Minibinder substitutions against a cadherin domain of human Protocadherin-1

The target is a cadherin domain of human Protocadherin-1, a cell adhesion protein.

Target sequence: ERPSYEAELSENSPIGHSVIQVKANDSDQGANAEIEYTFHQAPEVVRRLLRLDRNTGLITVQGPVDREDLSTLRFSVLAKDRGTNPKSARAQVVVTVKDMNDNAPTI

The site takes in an exposed strand edge around target residues I20 to K23, the loop from P14 to S18, and the neighboring face that bears R51, L58 and T60. The binder has 82 residues. Its N-terminal strand pairs with the target's edge, while its first two helices meet the loop and the face.

Starting binder sequence: STITAEPPLKLDPRMEKIVDRFNKLIKKFKKKDKKLANKIRRILVDMAPPYYRAKPKKKNSKIIELKIQKFGERQLKIFEKQ

Modelled complex:
Amino acid sequence: ERPSYEAELSENSPIGHSVIQVKANDSDQGANAEIEYTFHQAPEVVRRLLRLDRNTGLITVQGPVDREDLSTLRFSVLAKDRGTNPKSARAQVVVTVKDMNDNAPTI
Amino acid sequence: STITAEPPLKLDPRMEKIVDRFNKLIKKFKKKDKKLANKIRRILVDMAPPYYRAKPKKKNSKIIELKIQKFGERQLKIFEKQ
Repeated sequence: ERPSYEAELSENSPIGHSVIQVKANDSDQGANAEIEYTFHQAPEVVRRLLRLDRNTGLITVQGPVDREDLSTLRFSVLAKDRGTNPKSARAQVVVTVKDMNDNAPTI
Repeated sequence: STITAEPPLKLDPRMEKIVDRFNKLIKKFKKKDKKLANKIRRILVDMAPPYYRAKPKKKNSKIIELKIQKFGERQLKIFEKQ
């Protein structure tokens, strides 16, 4: 089936915080090192909160993360070879949004 | 063909301080001037690809990081005076 990866993201993570990086490993021959990464089946909330770098596959925070509205972000990443014989790969990503003090009681 | 995932990379400490200062400004203006806070946020987001390189061992990445640091510090001086 499709690979599925998990990541964690703290509530109120700062803008620019790295969440996860995806990398396409279908470079058997490196025919065209032009891999483009895009979101696939990503809800509007994911596209609003997270940024996916088209060239590097790095996913970072670009909007305010608030656990009250979200506990889990689910989406897929599509990696396409933009050569003359394009191939693609997909992976699912599940990001769990953690409370700032999940491991410690608050007063 | 497969896609793999790597854990998040640690920021260079100098870039980490710059990002922290931007986030403090965004928080400072969030309720006082929402348009300014959004402008500052967009500047930080637009910087993101160069300062979040997954493999920072390239020689060009060091030069680019220094240019981004100078750009970020200049932007911070502008907004921290307001």

All structures here are computer models, and every outcome is a prediction drawn from them rather than a measurement. Each step is compared with the baseline, the best design up to that point. Substitutions are always in the binder.

Step 1 combines A5->Q and P8->A. A5 lies in the binder's strand against target Y5 and I20, and P8, in the following loop, rests on target S18. The pair is predicted to impair binding, and the variant has no reliable placement on the target. Glutamine may crowd the strand interface, or the loop may miss the rigidity of proline.

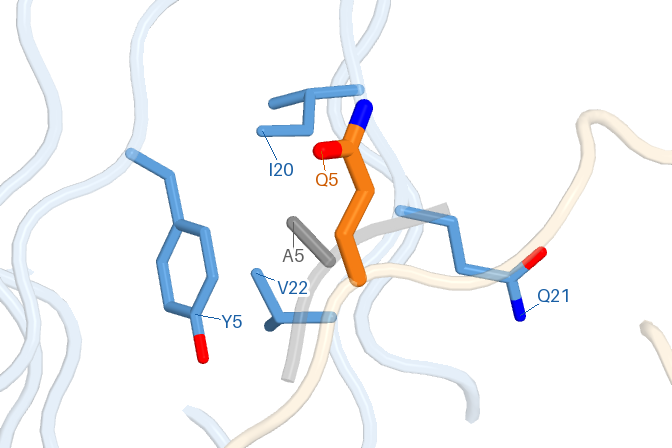
A5->Q beside target Y5, I20, Q21 and V22, with the old side chain in gray, the new one in orange and target residues in blue. Dashes in these pictures mark polar contacts in a single prediction; the description keeps to bonds found in a majority of the models.

Step 2 is N23->D in the first helix, where the asparagine contacts target P14 and I15 and hydrogen bonds to the I15 backbone. Predicted binding diminishes sharply, with no dependable model of the complex. Aspartate is similar in shape but charged and unable to donate a hydrogen bond, which probably suits this loop poorly.

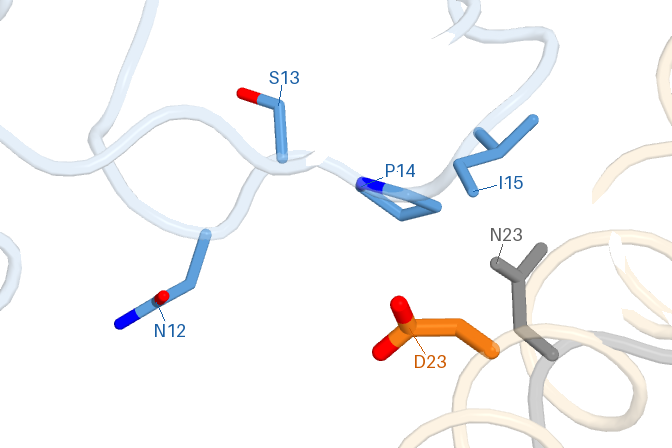
N23->D near target N12, S13, P14 and I15.

Step 3 makes S1->N and I26->K. The terminal S1 touches target D26, and I26 in the first helix grazes target I15. Together they are computed to be highly unfavorable, leaving the binder's position uncertain. A charge in place of a hydrophobic helix residue may be disruptive, though the two effects cannot be separated.

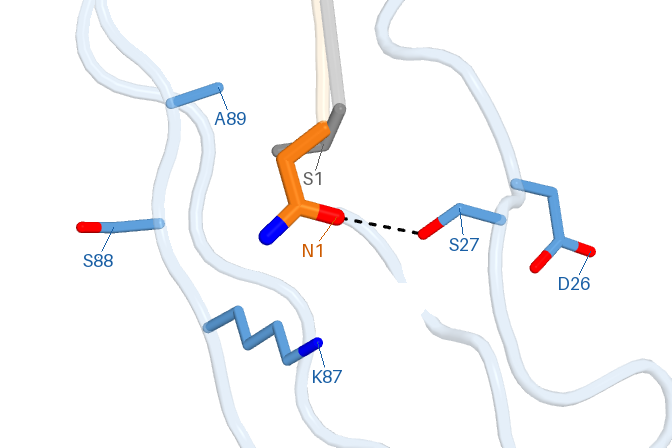
S1->N with target D26, S27, K87, S88 and A89.

Step 4 pairs P50->D in the second helix with Q69->A in the third. Neither original residue has a lasting contact with the target. The combination is predicted to improve binding and becomes the baseline. The new residues make no steady contact either, but binder L9 and Y52 gain hydrogen bonds to target S18, while Y52 loses packing against target G16 and T60. The benefit seems indirect, perhaps from removing a helix proline, and cannot be assigned to either substitution.

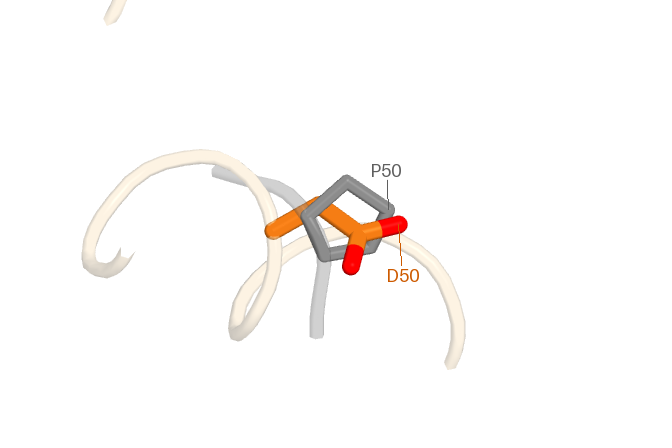
P50->D, with no target residue near enough to draw.

Step 5 introduces T2->I and L44->F. T2 shares a backbone hydrogen bond with target N25, and L44 in the second helix leans on target I15. The result is computed to be strongly unfavorable. I2 keeps the backbone bond and F44 reaches both I15 and G16, so these contacts do not explain the loss.

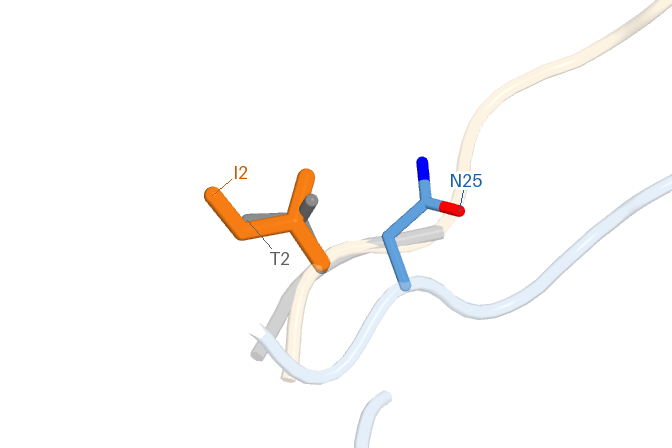
T2->I next to target N25.

Step 6 changes the strand with I3->V and A5->S. I3 has a backbone hydrogen bond to target Y5 and nestles among target V22, A24, A79, A89, R90 and A91, while A5 meets target Y5 and I20. The pair is predicted to impair binding, though with some doubt. S5 keeps the alanine's contacts, but V3 no longer reaches V22, A79 or R90. A less well filled pocket could be responsible, as could a hydroxyl on a nonpolar surface.

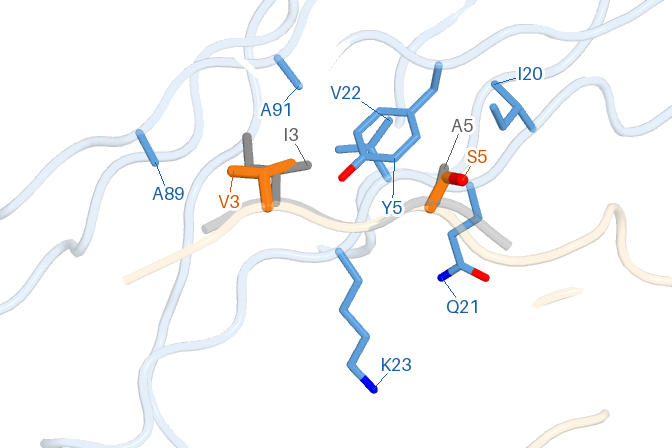
I3->V and A5->S among target Y5, I20, Q21, V22, K23, A89 and A91.

Step 7 is I26->T, at the residue that brushes target I15. This is predicted to diminish binding greatly, and threonine makes no steady contact. So light a touch hardly explains so large an effect. The isoleucine may also support the binder's own hydrophobic packing, which would fit step 3.

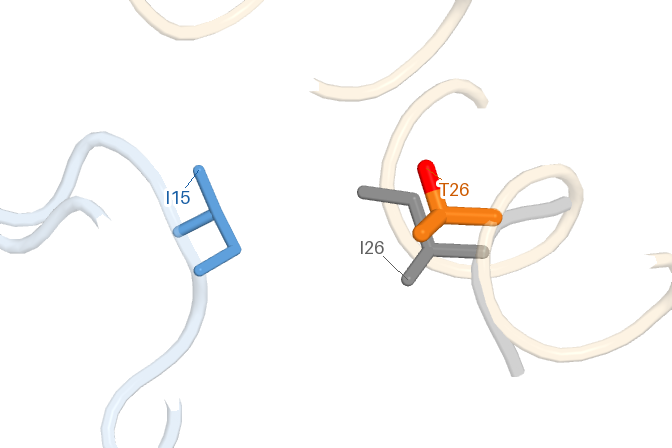
I26->T beside target I15.

Step 8 makes D46->Q and Y52->F in the second helix. D46 only skims target R51, whereas Y52 contacts target S18 and L58 and hydrogen bonds to the S18 backbone. The two together are computed to be unfavorable. Neither new residue holds a contact, binder L9 loses its bond to S18, and binder R53 leaves target T56. The tyrosine hydroxyl plausibly anchors the ring, although Y52->F is not tested alone.

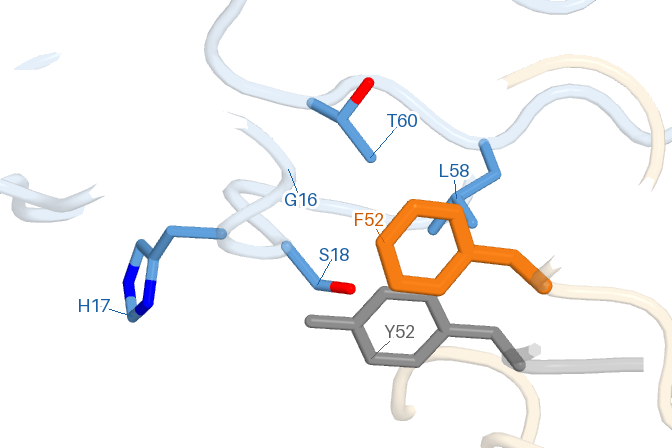
Y52->F with target G16, H17, S18, L58 and T60.

Step 9 combines A5->I and E6->Y. A5 faces target Y5 and I20, and binder E6 lies against target Q21, sharing a backbone hydrogen bond. Binding is predicted to be severely impaired, and no convincing bound arrangement emerges. As in step 1, position 5 may lack room for a larger residue, but the tyrosine could also be responsible.

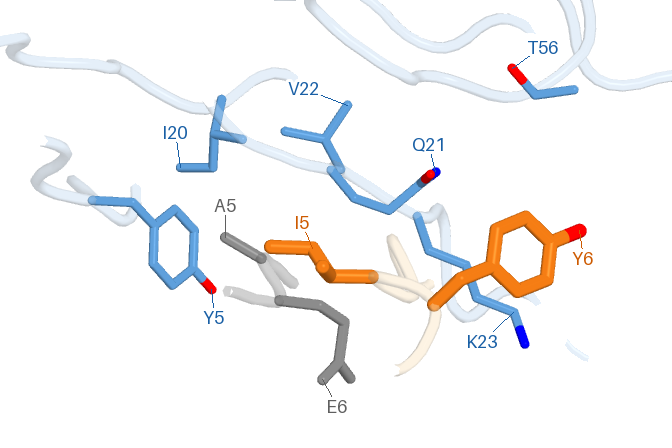
A5->I and E6->Y, overlaid on the baseline's pose, with target Y5, I20, Q21, V22, K23 and T56.

Step 10 is A48->V, where the second helix rests on target G16. Predicted binding is about the same, and the alanine stays. Valine touches G16 and T60 only lightly. Binder L9 and Y52 lose their bonds to target S18, perhaps offset as binder I26 settles on target I15 and binder D46 forms a salt bridge with target R51.

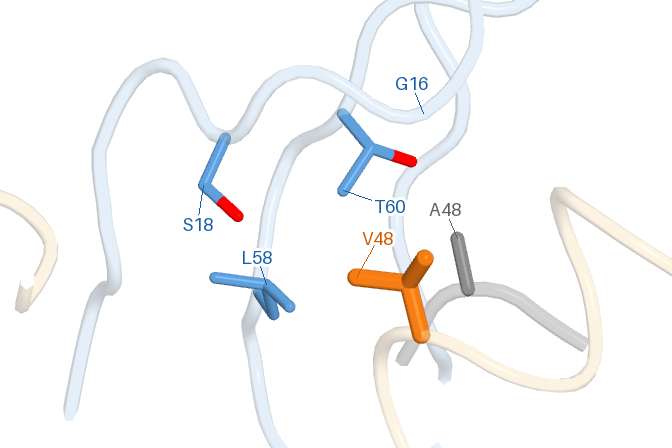
A48->V near target G16, S18, L58 and T60.

Step 11 makes V45->L at a second-helix position that contacts target R51 and Q62. The substitution is computed to be neutral and is not kept. Leucine retains both contacts and adds target I15, and the D46 salt bridge appears again. There seems to be room for the extra carbon but little to gain from it.

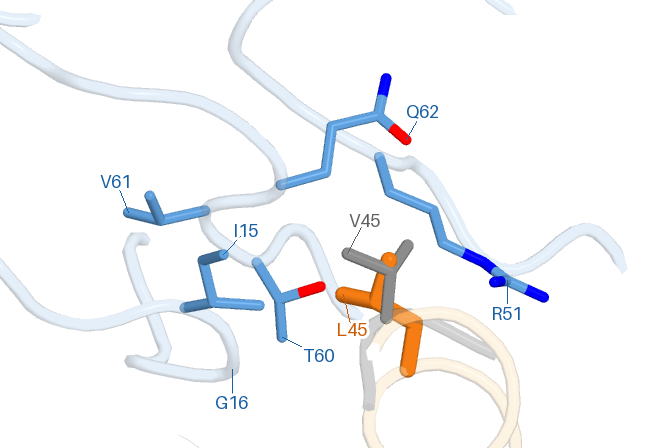
V45->L among target I15, G16, R51, T60, V61 and Q62.

Step 12 is D46->Y, replacing the aspartate at the fringe of target R51. No real change in binding is predicted, so the baseline stands. Tyrosine finds no steady partner. Since the aspartate appears dispensable, Y52->F becomes the likelier cause of the loss in step 8.

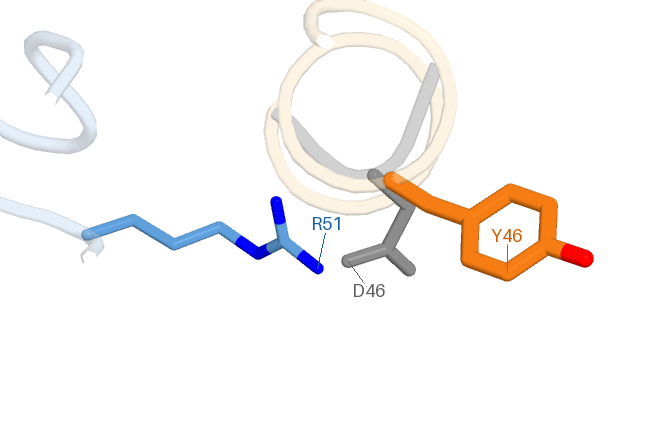
D46->Y beside target R51.

Step 13 is I3->K, at the strand residue seated in the pocket around target V22, A79 and A91. It is predicted to diminish binding. The lysine abandons the pocket for a salt bridge with target E6, and binder T2 and T4 lose their hydrogen bonds to target N25 and K23. A charge probably cannot settle in this nonpolar pocket, and the strand pairing suffers with it.

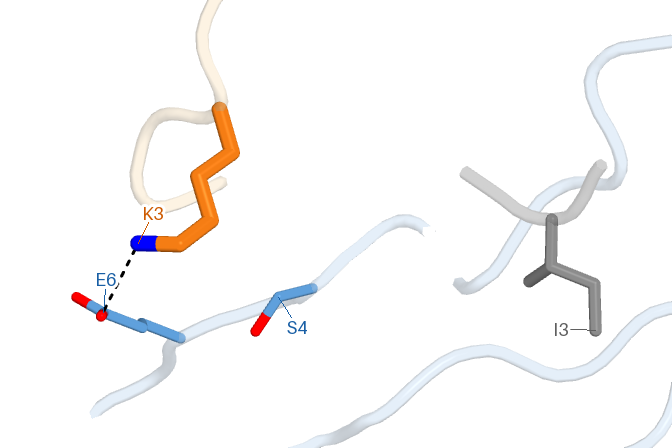
I3->K with target S4 and E6, the baseline binder overlaid on the new pose.

Step 14 makes T2->S, where the binder's backbone bonds to target N25. Computed binding is essentially unchanged, and threonine is retained. Serine keeps the bond, as expected for an interaction made by the main chain.

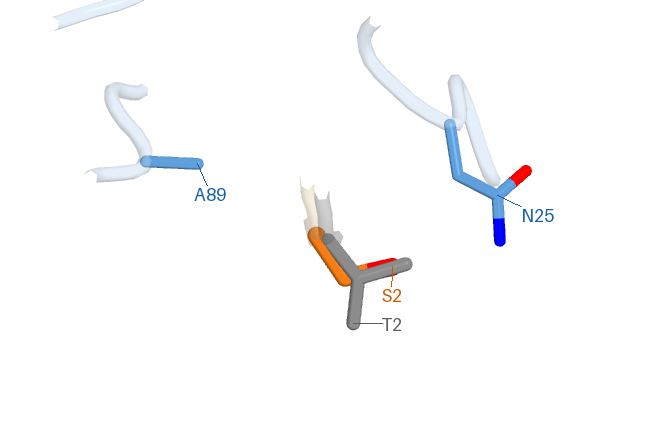
T2->S near target N25 and A89.

Step 15 pairs I3->L with A5->D, altering both the pocket residue and the alanine against target Y5 and I20. This is computed to be very unfavorable, and the model cannot place the binder with confidence. Aspartate would put a charge against nonpolar side chains, and leucine's different branching may fit the pocket badly. Either could account for the result.

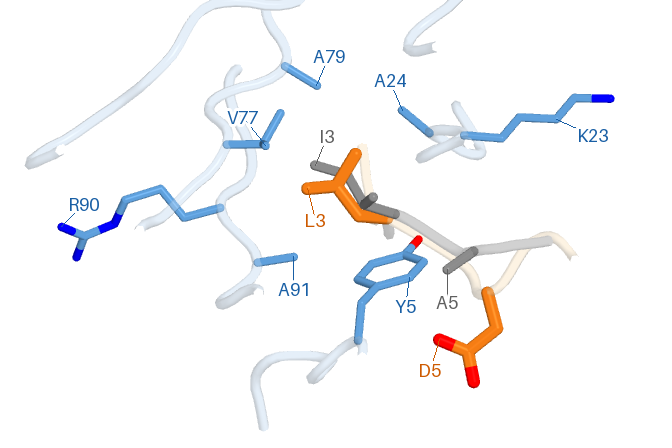
I3->L and A5->D with target Y5, K23, A24, V77, A79, R90 and A91.

Step 16 is P56->L in the second helix, where proline has no lasting target contact. The substitution is predicted to boost binding and joins the baseline. Leucine packs against target Q21 and T56, and binder Y52 regains target T60. The longer nonpolar side chain probably bridges a gap, and the gain comes despite binder R53 now lying near the like charge of target R51.

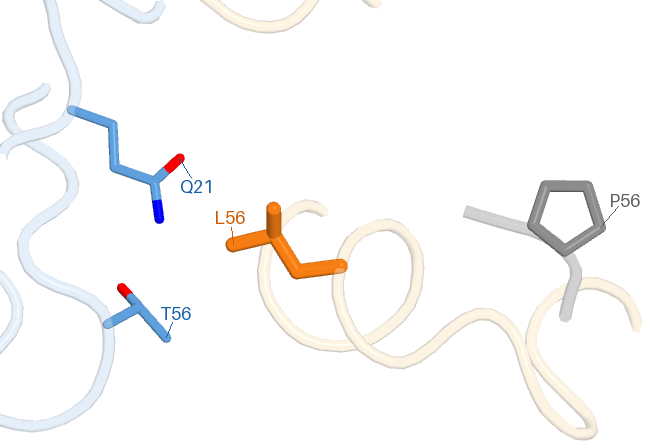
P56->L with target Q21 and T56, the previous binder overlaid on the new pose.

Step 17 makes D50->N at a position with no steady target partner. Binding is predicted to stay level, so D50 remains. Asparagine also makes no contact, and binder R53 slips off target T56. The negative charge introduced in step 4 therefore seems unimportant.

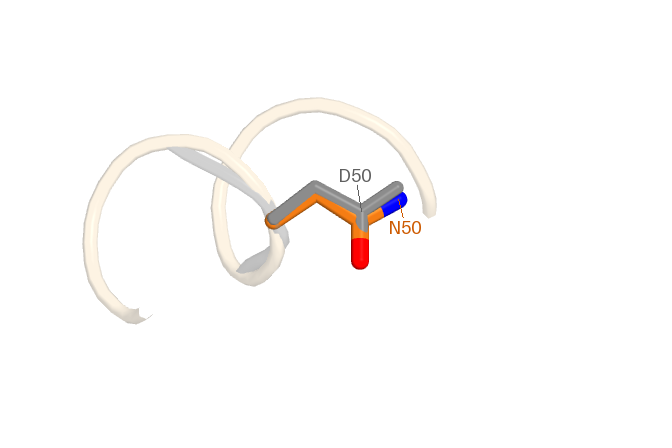
D50->N, with no target residue within drawing range.

Step 18 is N23->Q, at the asparagine that contacts target P14 and I15 and bonds to the I15 backbone. It is predicted to impair binding heavily. Glutamine keeps only the P14 contact. Together with step 2, this suggests that the loop needs both a neutral amide and the exact reach of asparagine.

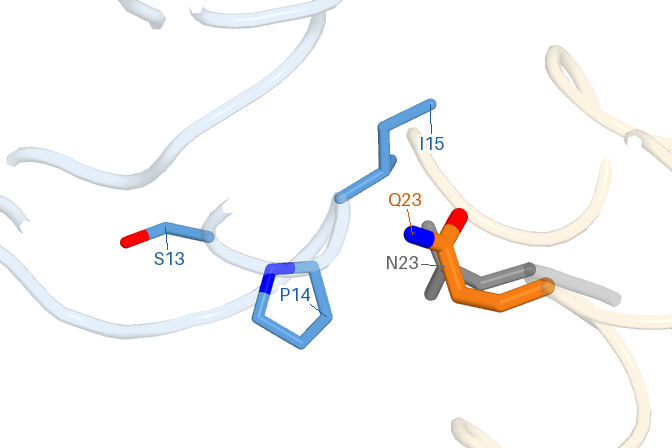
N23->Q beside target S13, P14 and I15.

Step 19 is P49->M in the second helix, where proline touches only target R51. It is computed to be favorable and is carried forward. Methionine spreads across target R51, D53, L58 and T60, and binder D46 gains a salt bridge with R51. The long, flexible side chain likely covers surface that proline cannot reach, and losing the proline may also steady the helix.

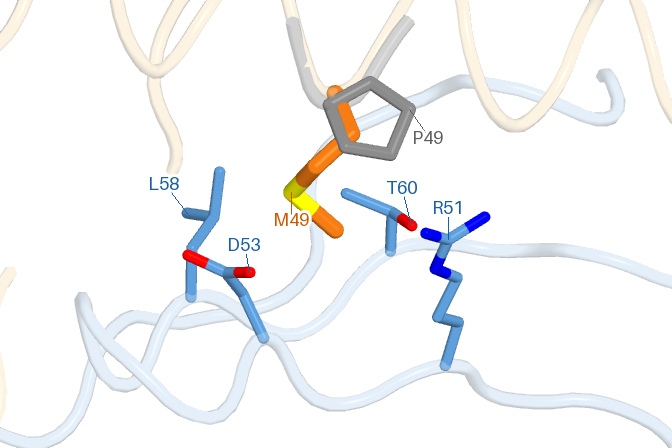
P49->M among target R51, D53, L58 and T60.

The best design overall carries P49->M, P50->D, P56->L and Q69->A. It is predicted to bind far better than the starting design, with a confidently modeled interface.

Final binder sequence: STITAEPPLKLDPRMEKIVDRFNKLIKKFKKKDKKLANKIRRILVDMAMDYYRAKLKKKNSKIIELKIAKFGERQLKIFEKQ

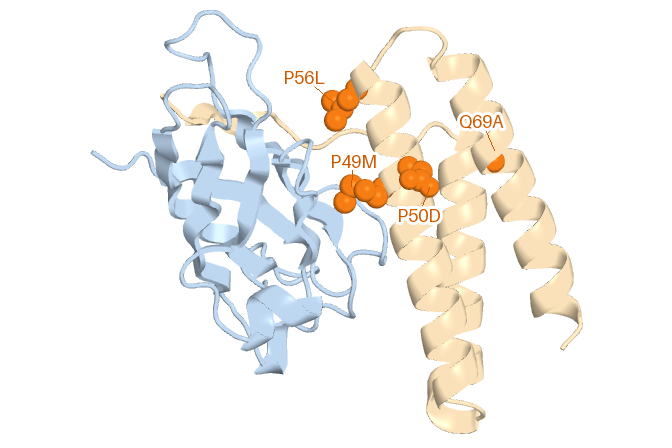
The final complex, with the target in pale blue, the binder in pale orange and side chains that differ from the start as orange spheres.

Against this target, the predictions favor a binder strand whose residues 2 to 6 hydrogen bond along the target's edge, with isoleucine at position 3 in the nonpolar pocket. Alanine is the safest choice at position 5, although its replacements all come with other substitutions. At the target's P14 to S18 loop, the models favor binder N23 for its bond to the I15 backbone, hydrophobic I26 nearby, and probably Y52 with its hydroxyl. On the adjoining face they favor longer nonpolar side chains in place of helix prolines, with binder M49 over target L58 and T60 and binder L56 against target Q21 and T56.

Binder positions 45, 46, 48 and 50 tolerate the single substitutions tried, and position 2 accepts serine, all without predicted gain. The models argue against a charge in the pocket at position 3, a charged or longer residue at 23, a polar residue at 26 and, less certainly, bulk or charge at 5.